# Nanobody substitutions against a putative phage head-tail adaptor

Target, a putative phage head-tail adaptor from Lactobacillales: MLKYKPSDFNKKAQFGTTKSGHNPKNGNPIKEFVPQIGLKYAPRTRTMSQQYTIAGTTLEDTILIVIRHNKAVNKKLIVMLPDKTYYDIASISPDDSNNVITYDIVTLKLNTSIK

Starting nanobody, numbered sequentially along its chain: QVQLVESGGGSVQAGGSLRLSCAASGNTDDLKQLGWFRQAPGKEREGVAALRKLHQPTYYADSVKGRFTVSLDNAKNTVYLQMNSLKPEDTALYYCAATERPIGRFRLSPSPYDYWGQGTQVTVSA

Computed backbone of the complex, before any changes:
């Protein structure tokens, strides 16, 4: 039985980098998101028990998404989700899959410094 | 300019159920997270449950886990709190709250929330 169906990947994330810039109103330094690759992903919601287990740890404020394995995705990239929120990649872990298709679980930590 | 209006409060005997509603109106497109808080007489306001709109993960206070369920109807901009197996300790004024900021930690703390409703009373008798 396949763990994932193509229809599970119905949301799009942008993976990219940042560049230095300045707020045009006040001249303060800002980081700007520079998209490089858009990938479909499946959200992975922790159960109440799983969320309780990570309470008080560095993982408490993270969320999970699933993508097909992609060589261009690494921990240096920033991720923008559809609601225009930005994340650092805390980890990339393989997920169980059938013999042909490899999926990765990407652990995202909120980044509030990007405009 | 977001307005939050709670409804569904009332009186119920212990072991009963209630469903609270919170209708959001105004400039709701930028809301990122909604939560339910409560305040009993003589106590500080405490977080009960929260829901992030993105992917709709949910978060609960230990005291309500397994009994309460928060959910969102995006089409109606309405968040719900289903309260089952109610106890007298659940008696409180219940508030809906929302924020346009994504909350990484402190999802059940009141300080990051920018918008608040007027509250709806829940009374649970023994």
């Amino acid at each position: 039985m396949l763990k994932y169906k193509p229809s599970d990947f119905n949301k799009k994330a942008q993976f990219g980098t940042t560049k230095s810039g300045h707020n045009p109103k006040n001249g303060n330094p800002i980081k700007e998101f520079v998209p490089q690759i858009g990938l479909k992903y499946a959200p992975r919601t922790r159960t109440m028990s799983q969320q309780y287990t990570i309470a008080g740890t560095t993982l408490e404020d993270t969320i999970l998404i699933v993508i097909r394995h992609n060589k261009a995705v690494n921990k240096k990239l920033i991720v923008m989700l559809p609601d225009k929120t930005y994340y650092d990649i805390a980890s990339i872990s393989p997920d169980d899959s059938n013999n042909v298709i490899t999926y990765d679980i990407v652990t995202l930590k909120l980044n509030t410094s990007i405009k | 300019q977001v307005q939050l209006v709670e409804s569904g409060g009332g009186s119920v005997q212990a072991g009963g159920s209630l469903r609270l509603s919170c209708a959001a109106s105004g400039n709701t497109d930028d809301l990122k997270q909604l939560g339910w808080f409560r305040q009993a007489p003589g106590k500080e306001r405490e977080g009960v449950a929260a829901l992030r709109k993105l992917h709709q993960p949910t978060y609960y206070a230990d005291s309500v886990k397994g009994r309460f369920t928060v959910s969102l109807d995006n089409a109606k901009n309405t968040v719900y709190l289903q309260m089952n197996s109610l106890k007298p300790e659940d008696t409180a004024l219940y508030y809906c709250a929302a924020t346009e900021r994504p909350i990484g930690r402190f999802r059940l703390s009141p300080s990051p929330y920018d918008y608040w409703g007027q509250g709806t009373q829940v009374t649970v008798s023994a």

All structures and binding outcomes here come from computational prediction rather than measurement.

## Arginine 52 to alanine, tyrosine 59 to phenylalanine

Q: Would this CDR2 mutant be predicted to outcompete the starting design, our initial incumbent?

A: No, it would plausibly lose. The binder's Arg52 only grazes target Tyr87, and its Tyr59 has no steady partner. The mutant cannot be placed reliably, and such sparse contacts do not explain why.

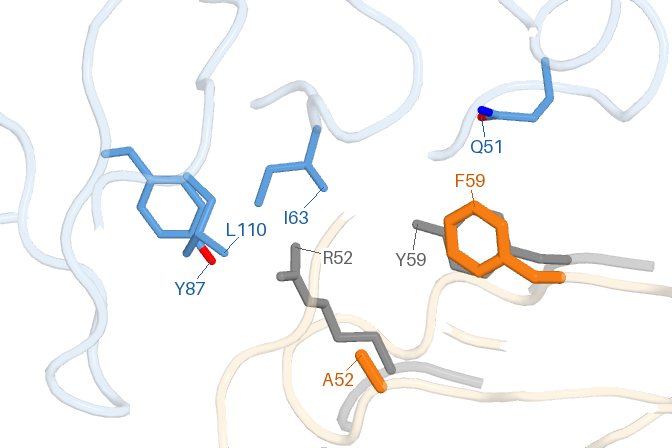
Arginine 52 to alanine and tyrosine 59 to phenylalanine near target Gln51, Ile63 and Tyr87, with old side chains gray, new ones orange and target residues blue. Each close-up shows one of several predicted models, with close polar atoms joined by dashes; the text goes by what most predictions agree on, which may be fewer bonds.

## Lysine 32 to tyrosine, leucine 54 to histidine, arginine 105 to histidine

Q: Which way does predicted affinity move with one substitution in each CDR?

A: Sharply downward, with no dependable binding geometry. In the incumbent, Lys32 lies against target Asp83 and Thr85, Leu54 against target Leu81 and Asp83, and Arg105 against target Asp61. Losing positive charge beside aspartates may hurt, but the three effects cannot be separated.

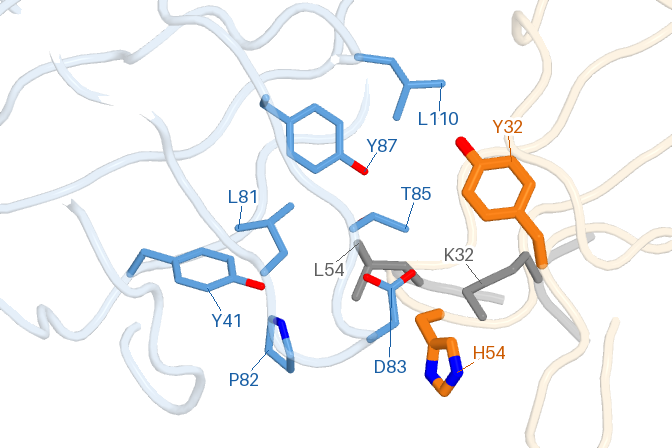
Leucine 54 to histidine and lysine 32 to tyrosine, overlaid on the earlier pose near target Leu81, Asp83 and Thr85.

## Histidine 55 to leucine

Q: Is this CDR2 mutant a tighter or looser binder than the incumbent in the model?

A: Far looser. The binder's His55 nestles against target Lys11, Tyr41 and Pro43 and hydrogen-bonds to Tyr41. Leucine offers neither a flat ring nor a hydrogen bond, which probably explains why no convincing complex emerges.

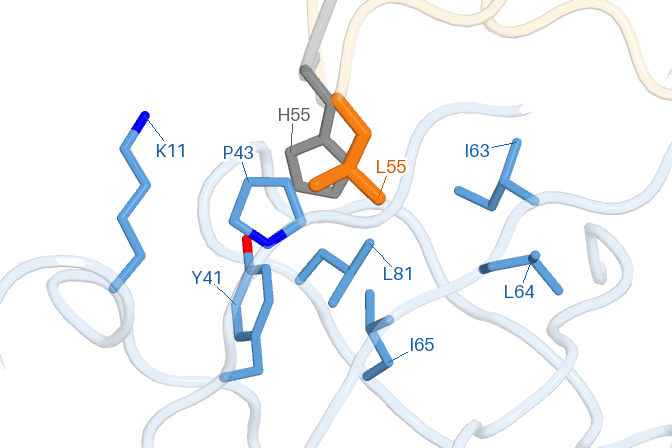
Histidine 55 to leucine beside target Lys11, Tyr41 and Pro43.

## Proline 57 to isoleucine, proline 112 to glutamine

Q: Does predicted binding go down after these substitutions?

A: No, it goes up, and this mutant becomes the incumbent. Neither proline holds a steady contact. Ile57 in CDR2 now meets target Ile63, a natural hydrophobic pairing, while Gln112 in CDR3 stays unengaged. The binder's Arg107 also gains a salt bridge to target Glu60. Either substitution could contribute.

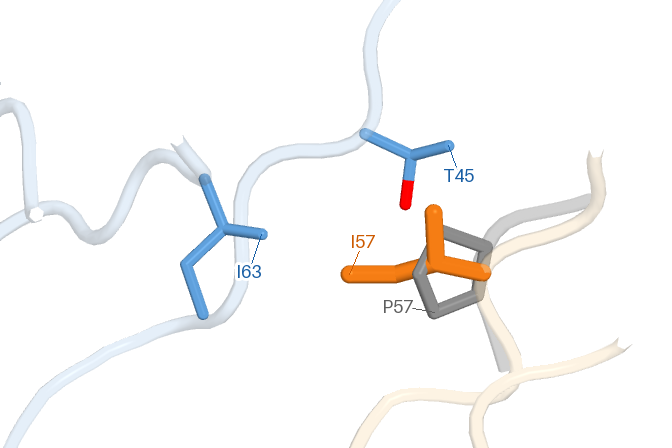
Proline 57 to isoleucine near target Thr45 and Ile63.

## Arginine 52 to methionine

Q: Would this CDR2 mutant be expected to outcompete the incumbent?

A: Yes, plausibly, and Met52 is carried forward. In the incumbent, Arg52 forms a salt bridge with target Asp83 and hydrogen bonds with target Thr85 and Tyr87. Methionine trades these for contact with target Ile63, and binder Leu54 gains target Pro82. Binder Lys32 loses target Thr85, and the Arg107 salt bridge disappears. Hydrophobic fit apparently outweighs these polar contacts, perhaps because burying charge is costly.

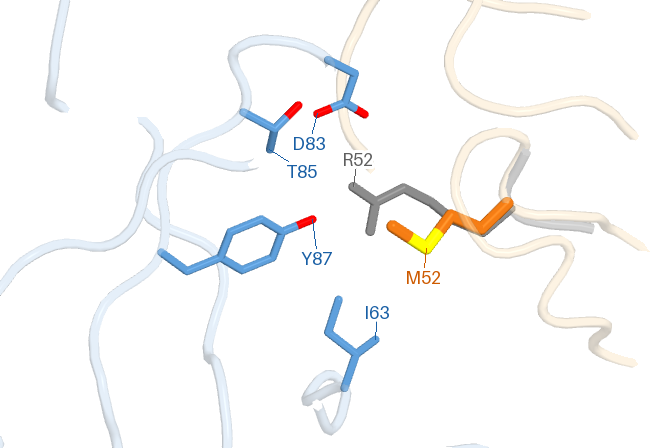
Arginine 52 to methionine among target Ile63, Asp83, Thr85 and Tyr87.

## Methionine 52 to leucine, isoleucine 103 to serine

Q: In which direction does computed affinity shift?

A: Steeply downward. Binder Leu52 only brushes target Ile63, possibly because it lacks methionine's reach and flexibility. In CDR3, Ser103 skims target Leu110 as isoleucine does, but is smaller and polar. Either change may be responsible.

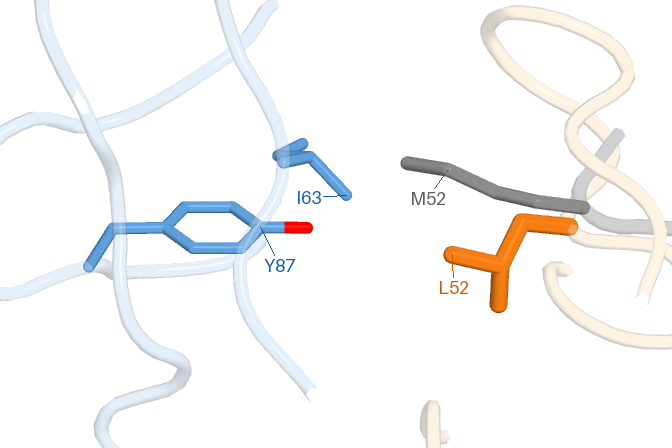
Methionine 52 to leucine near target Ile63 and Tyr87.

## Leucine 54 to asparagine, proline 102 to phenylalanine, glycine 104 to tryptophan

Q: Relative to the incumbent, is this mutant predicted to be tighter or looser?

A: Much looser, and its placement is uncertain. The incumbent's Leu54 covers target Leu81, Pro82 and Asp83. In CDR3, Pro102 rests against target Thr85 and Leu110, and Gly104 grazes target Asp61 and Leu110. Asparagine sacrifices hydrophobic surface, while two large rings may crowd the interface.

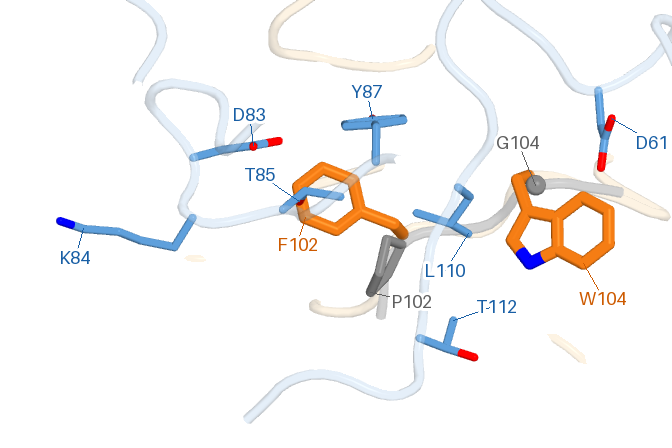
Glycine 104 to tryptophan and proline 102 to phenylalanine, overlaid on the earlier pose near target Asp61, Thr85 and Leu110.

## Tyrosine 59 to leucine

Q: Does this CDR2 substitution lower modelled binding?

A: Yes, greatly. Binder Tyr59 lightly contacts target Ile63, whereas leucine finds no steady partner. Binder Ile57 loses target Ile63, and Pro102 loses target Thr85. New contacts do not compensate: binder Leu54 with target Lys11, a hydrogen bond from the binder's Ile103 backbone to target Tyr87, and a salt bridge from binder Arg105 to target Asp61. Tyrosine may help position its neighbours.

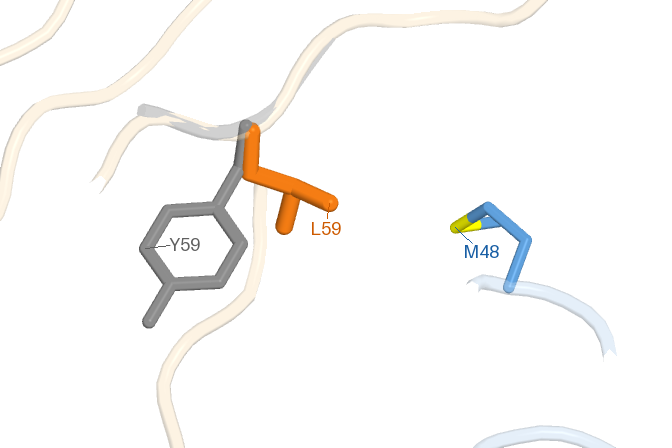
Tyrosine 59 to leucine near target Met48, with the old binder overlaid on the new pose.

## Isoleucine 103 to leucine, phenylalanine 106 to leucine, serine 111 to lysine

Q: Is this CDR3 mutant predicted to outcompete the incumbent?

A: Yes, it plausibly wins, and all three substitutions are kept. Binder position 103 still just grazes target Leu110, and positions 106 and 111 have no steady partners before or after. However, binder Lys32 gains hydrogen bonds to target Thr85 and the Asp83 backbone. The benefit seems indirect and cannot be assigned to one substitution.

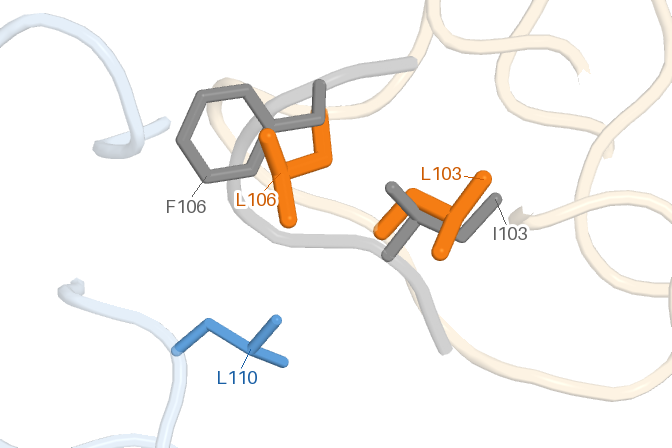
Isoleucine 103 to leucine and phenylalanine 106 to leucine, with target Leu110.

## Leucine 103 to serine, glycine 104 to alanine

Q: Where do these CDR3 substitutions take predicted affinity?

A: Far downward. Binder Ala104 meets target Asp61 and Leu110 more fully than glycine does, and Ser103 still skims Leu110. Yet binder Lys32 loses both hydrogen bonds, and Ile57 loses target Ile63. A local gain may come at the price of shifting the whole binder.

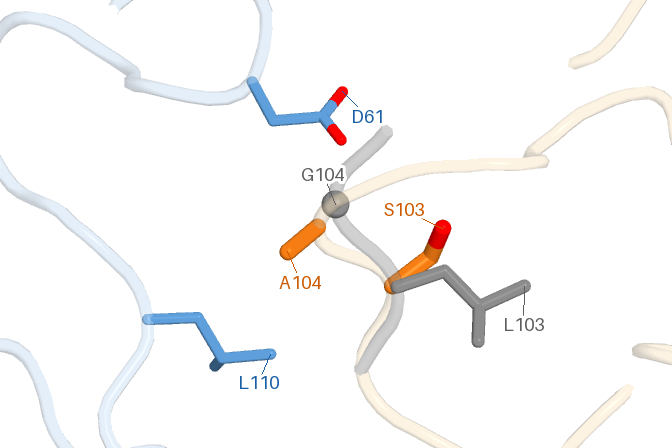
Glycine 104 to alanine and leucine 103 to serine beside target Asp61 and Leu110.

## Leucine 54 to arginine, isoleucine 57 to tryptophan, arginine 105 to lysine

Q: Is the modelled hold on the target tighter or looser than the incumbent's?

A: Far looser, with no trustworthy complex. Arginine puts charge where binder Leu54 covers target Leu81 and Pro82, and tryptophan adds bulk where Ile57 meets target Ile63. Both look likelier causes than the conservative change at binder Arg105, which only brushes target Asp61.

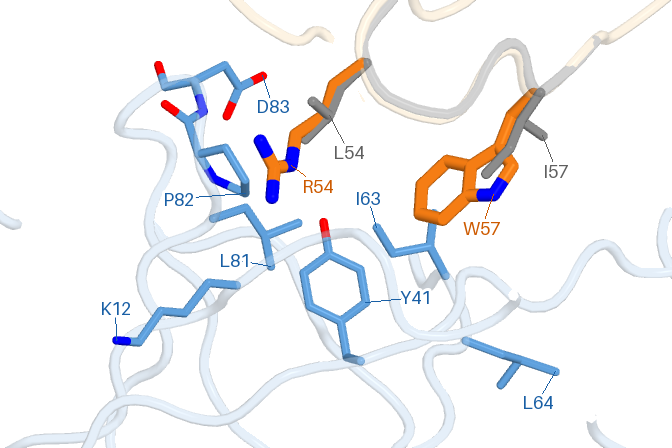
Leucine 54 to arginine and isoleucine 57 to tryptophan, overlaid on the earlier pose near target Ile63, Leu81 and Pro82.

## Leucine 54 to lysine, tyrosine 59 to threonine, glycine 104 to isoleucine

Q: Is binding expected to fall with these substitutions?

A: Yes, drastically, and no reliable pose is found. Lysine brings charge to Leu54's largely hydrophobic site. Threonine removes the ring that grazes target Gln51 and Ile63, and isoleucine adds bulk beside target Asp61 and Leu110. Any of these could unsettle the fit.

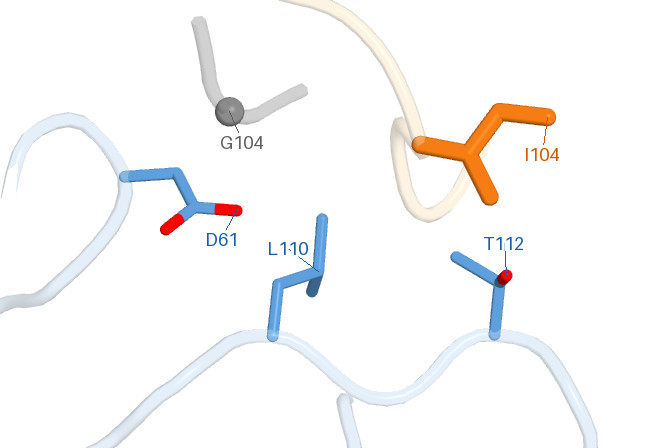
Glycine 104 to isoleucine, overlaid on the earlier pose near target Asp61, Leu110 and Thr112.

## Glutamate 100 to threonine

Q: Would this CDR3 mutant outcompete the incumbent in prediction?

A: Plausibly not; they look evenly matched, so the incumbent stays. Neither side chain steadily contacts the target, which probably explains why removing this charge matters little.

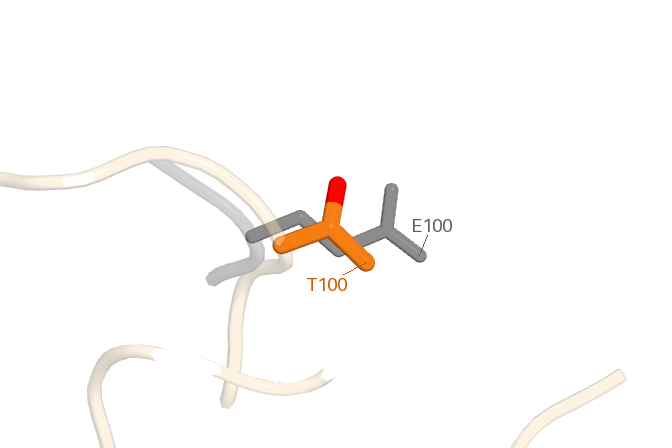
Glutamate 100 to threonine, with no target residue close enough to draw.

## Leucine 103 to isoleucine, glycine 104 to asparagine

Q: Which way does computed affinity move for this CDR3 mutant?

A: Strongly downward. Binder Asn104 presses against target Leu110 and Ile103 still skims it, but binder Lys32 again loses both hydrogen bonds. Earlier incumbents carry Ile103, so suspicion falls mainly on replacing glycine, whose small size and flexibility may suit this loop.

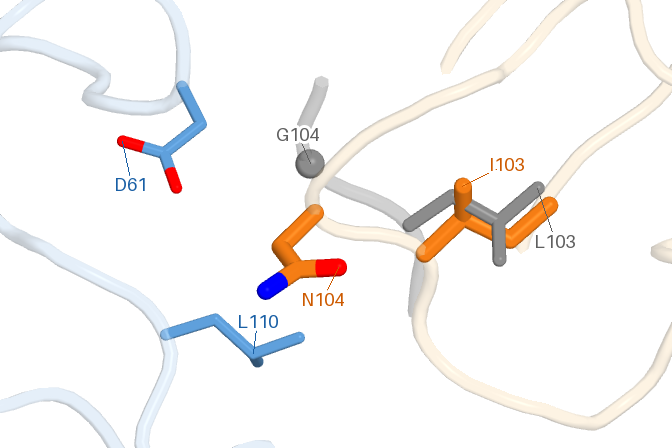
Glycine 104 to asparagine and leucine 103 to isoleucine near target Asp61 and Leu110.

## Tyrosine 59 to tryptophan, arginine 105 to serine

Q: Is this mutant predicted to bind more tightly or loosely than the incumbent?

A: More loosely. Binder Trp59 makes fuller contact with target Ile63 than tyrosine does, while Ser105, like arginine, only grazes target Asp61. Losing positive charge near that aspartate may matter, but the contacts do not settle the cause.

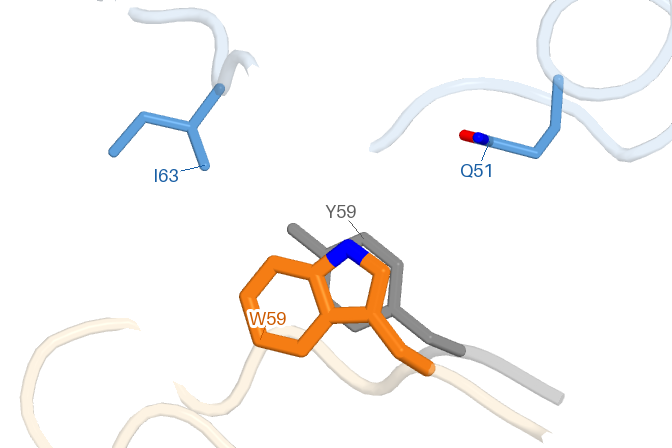
Tyrosine 59 to tryptophan beside target Gln51 and Ile63.

## Proline 102 to histidine, arginine 105 to tyrosine

Q: Do these CDR3 substitutions reduce predicted binding?

A: Yes, severely. Binder His102 leaves proline's site on target Thr85 and Leu110, instead touching target Ile63 and hydrogen-bonding to Tyr87. Binder Tyr105 meets target Ala55 rather than Asp61. Binder Lys32 loses its packing and backbone hydrogen bond with target Asp83, suggesting a less favourable seating.

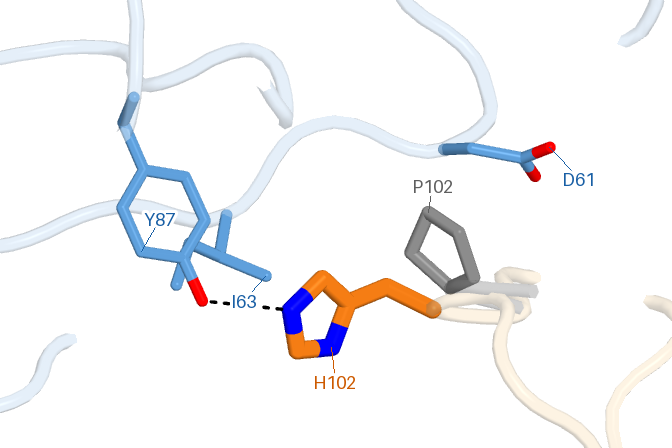
Proline 102 to histidine near target Asp61, Ile63 and Tyr87, with the old binder overlaid on the new pose.

## What this target wants

The best design overall: QVQLVESGGGSVQAGGSLRLSCAASGNTDDLKQLGWFRQAPGKEREGVAALMKLHQITYYADSVKGRFTVSLDNAKNTVYLQMNSLKPEDTALYYCAATERPLGRLRLSPKQYDYWGQGTQVTVSA

It carries Met52, Ile57, Leu103, Leu106, Lys111 and Gln112. It is predicted to bind far better than the start, with a confidently modelled interface.

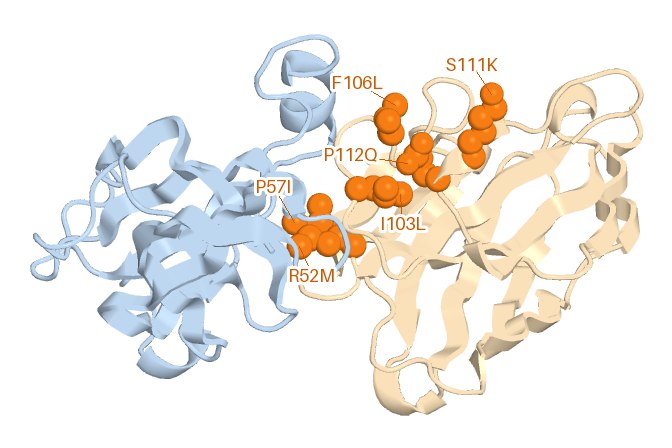
The final complex, with the target pale blue, the binder pale orange and side chains that differ from the start as orange spheres.

The predictions favor hydrophobic coverage of the target's strands. Flexible Met52 and branched Ile57 meet target Ile63, Leu54 covers target Leu81, Pro82 and Asp83, and compact Pro102 fits against target Thr85 and Leu110. They also favor two polar anchors: the binder's His55 ring hydrogen-bonded to target Tyr41, and its Lys32 bonded to target Thr85 and the Asp83 backbone.

The predictions argue against leucine at binder position 55 or 59, and every replacement of Tyr59 appears in a losing mutant. On weaker evidence, from combined substitutions only, they disfavor polar or charged residues at 54, rings at 102, serine at 103, any side chain at 104 and replacing Arg105. Above all, they favor new contacts that leave the existing anchors in place.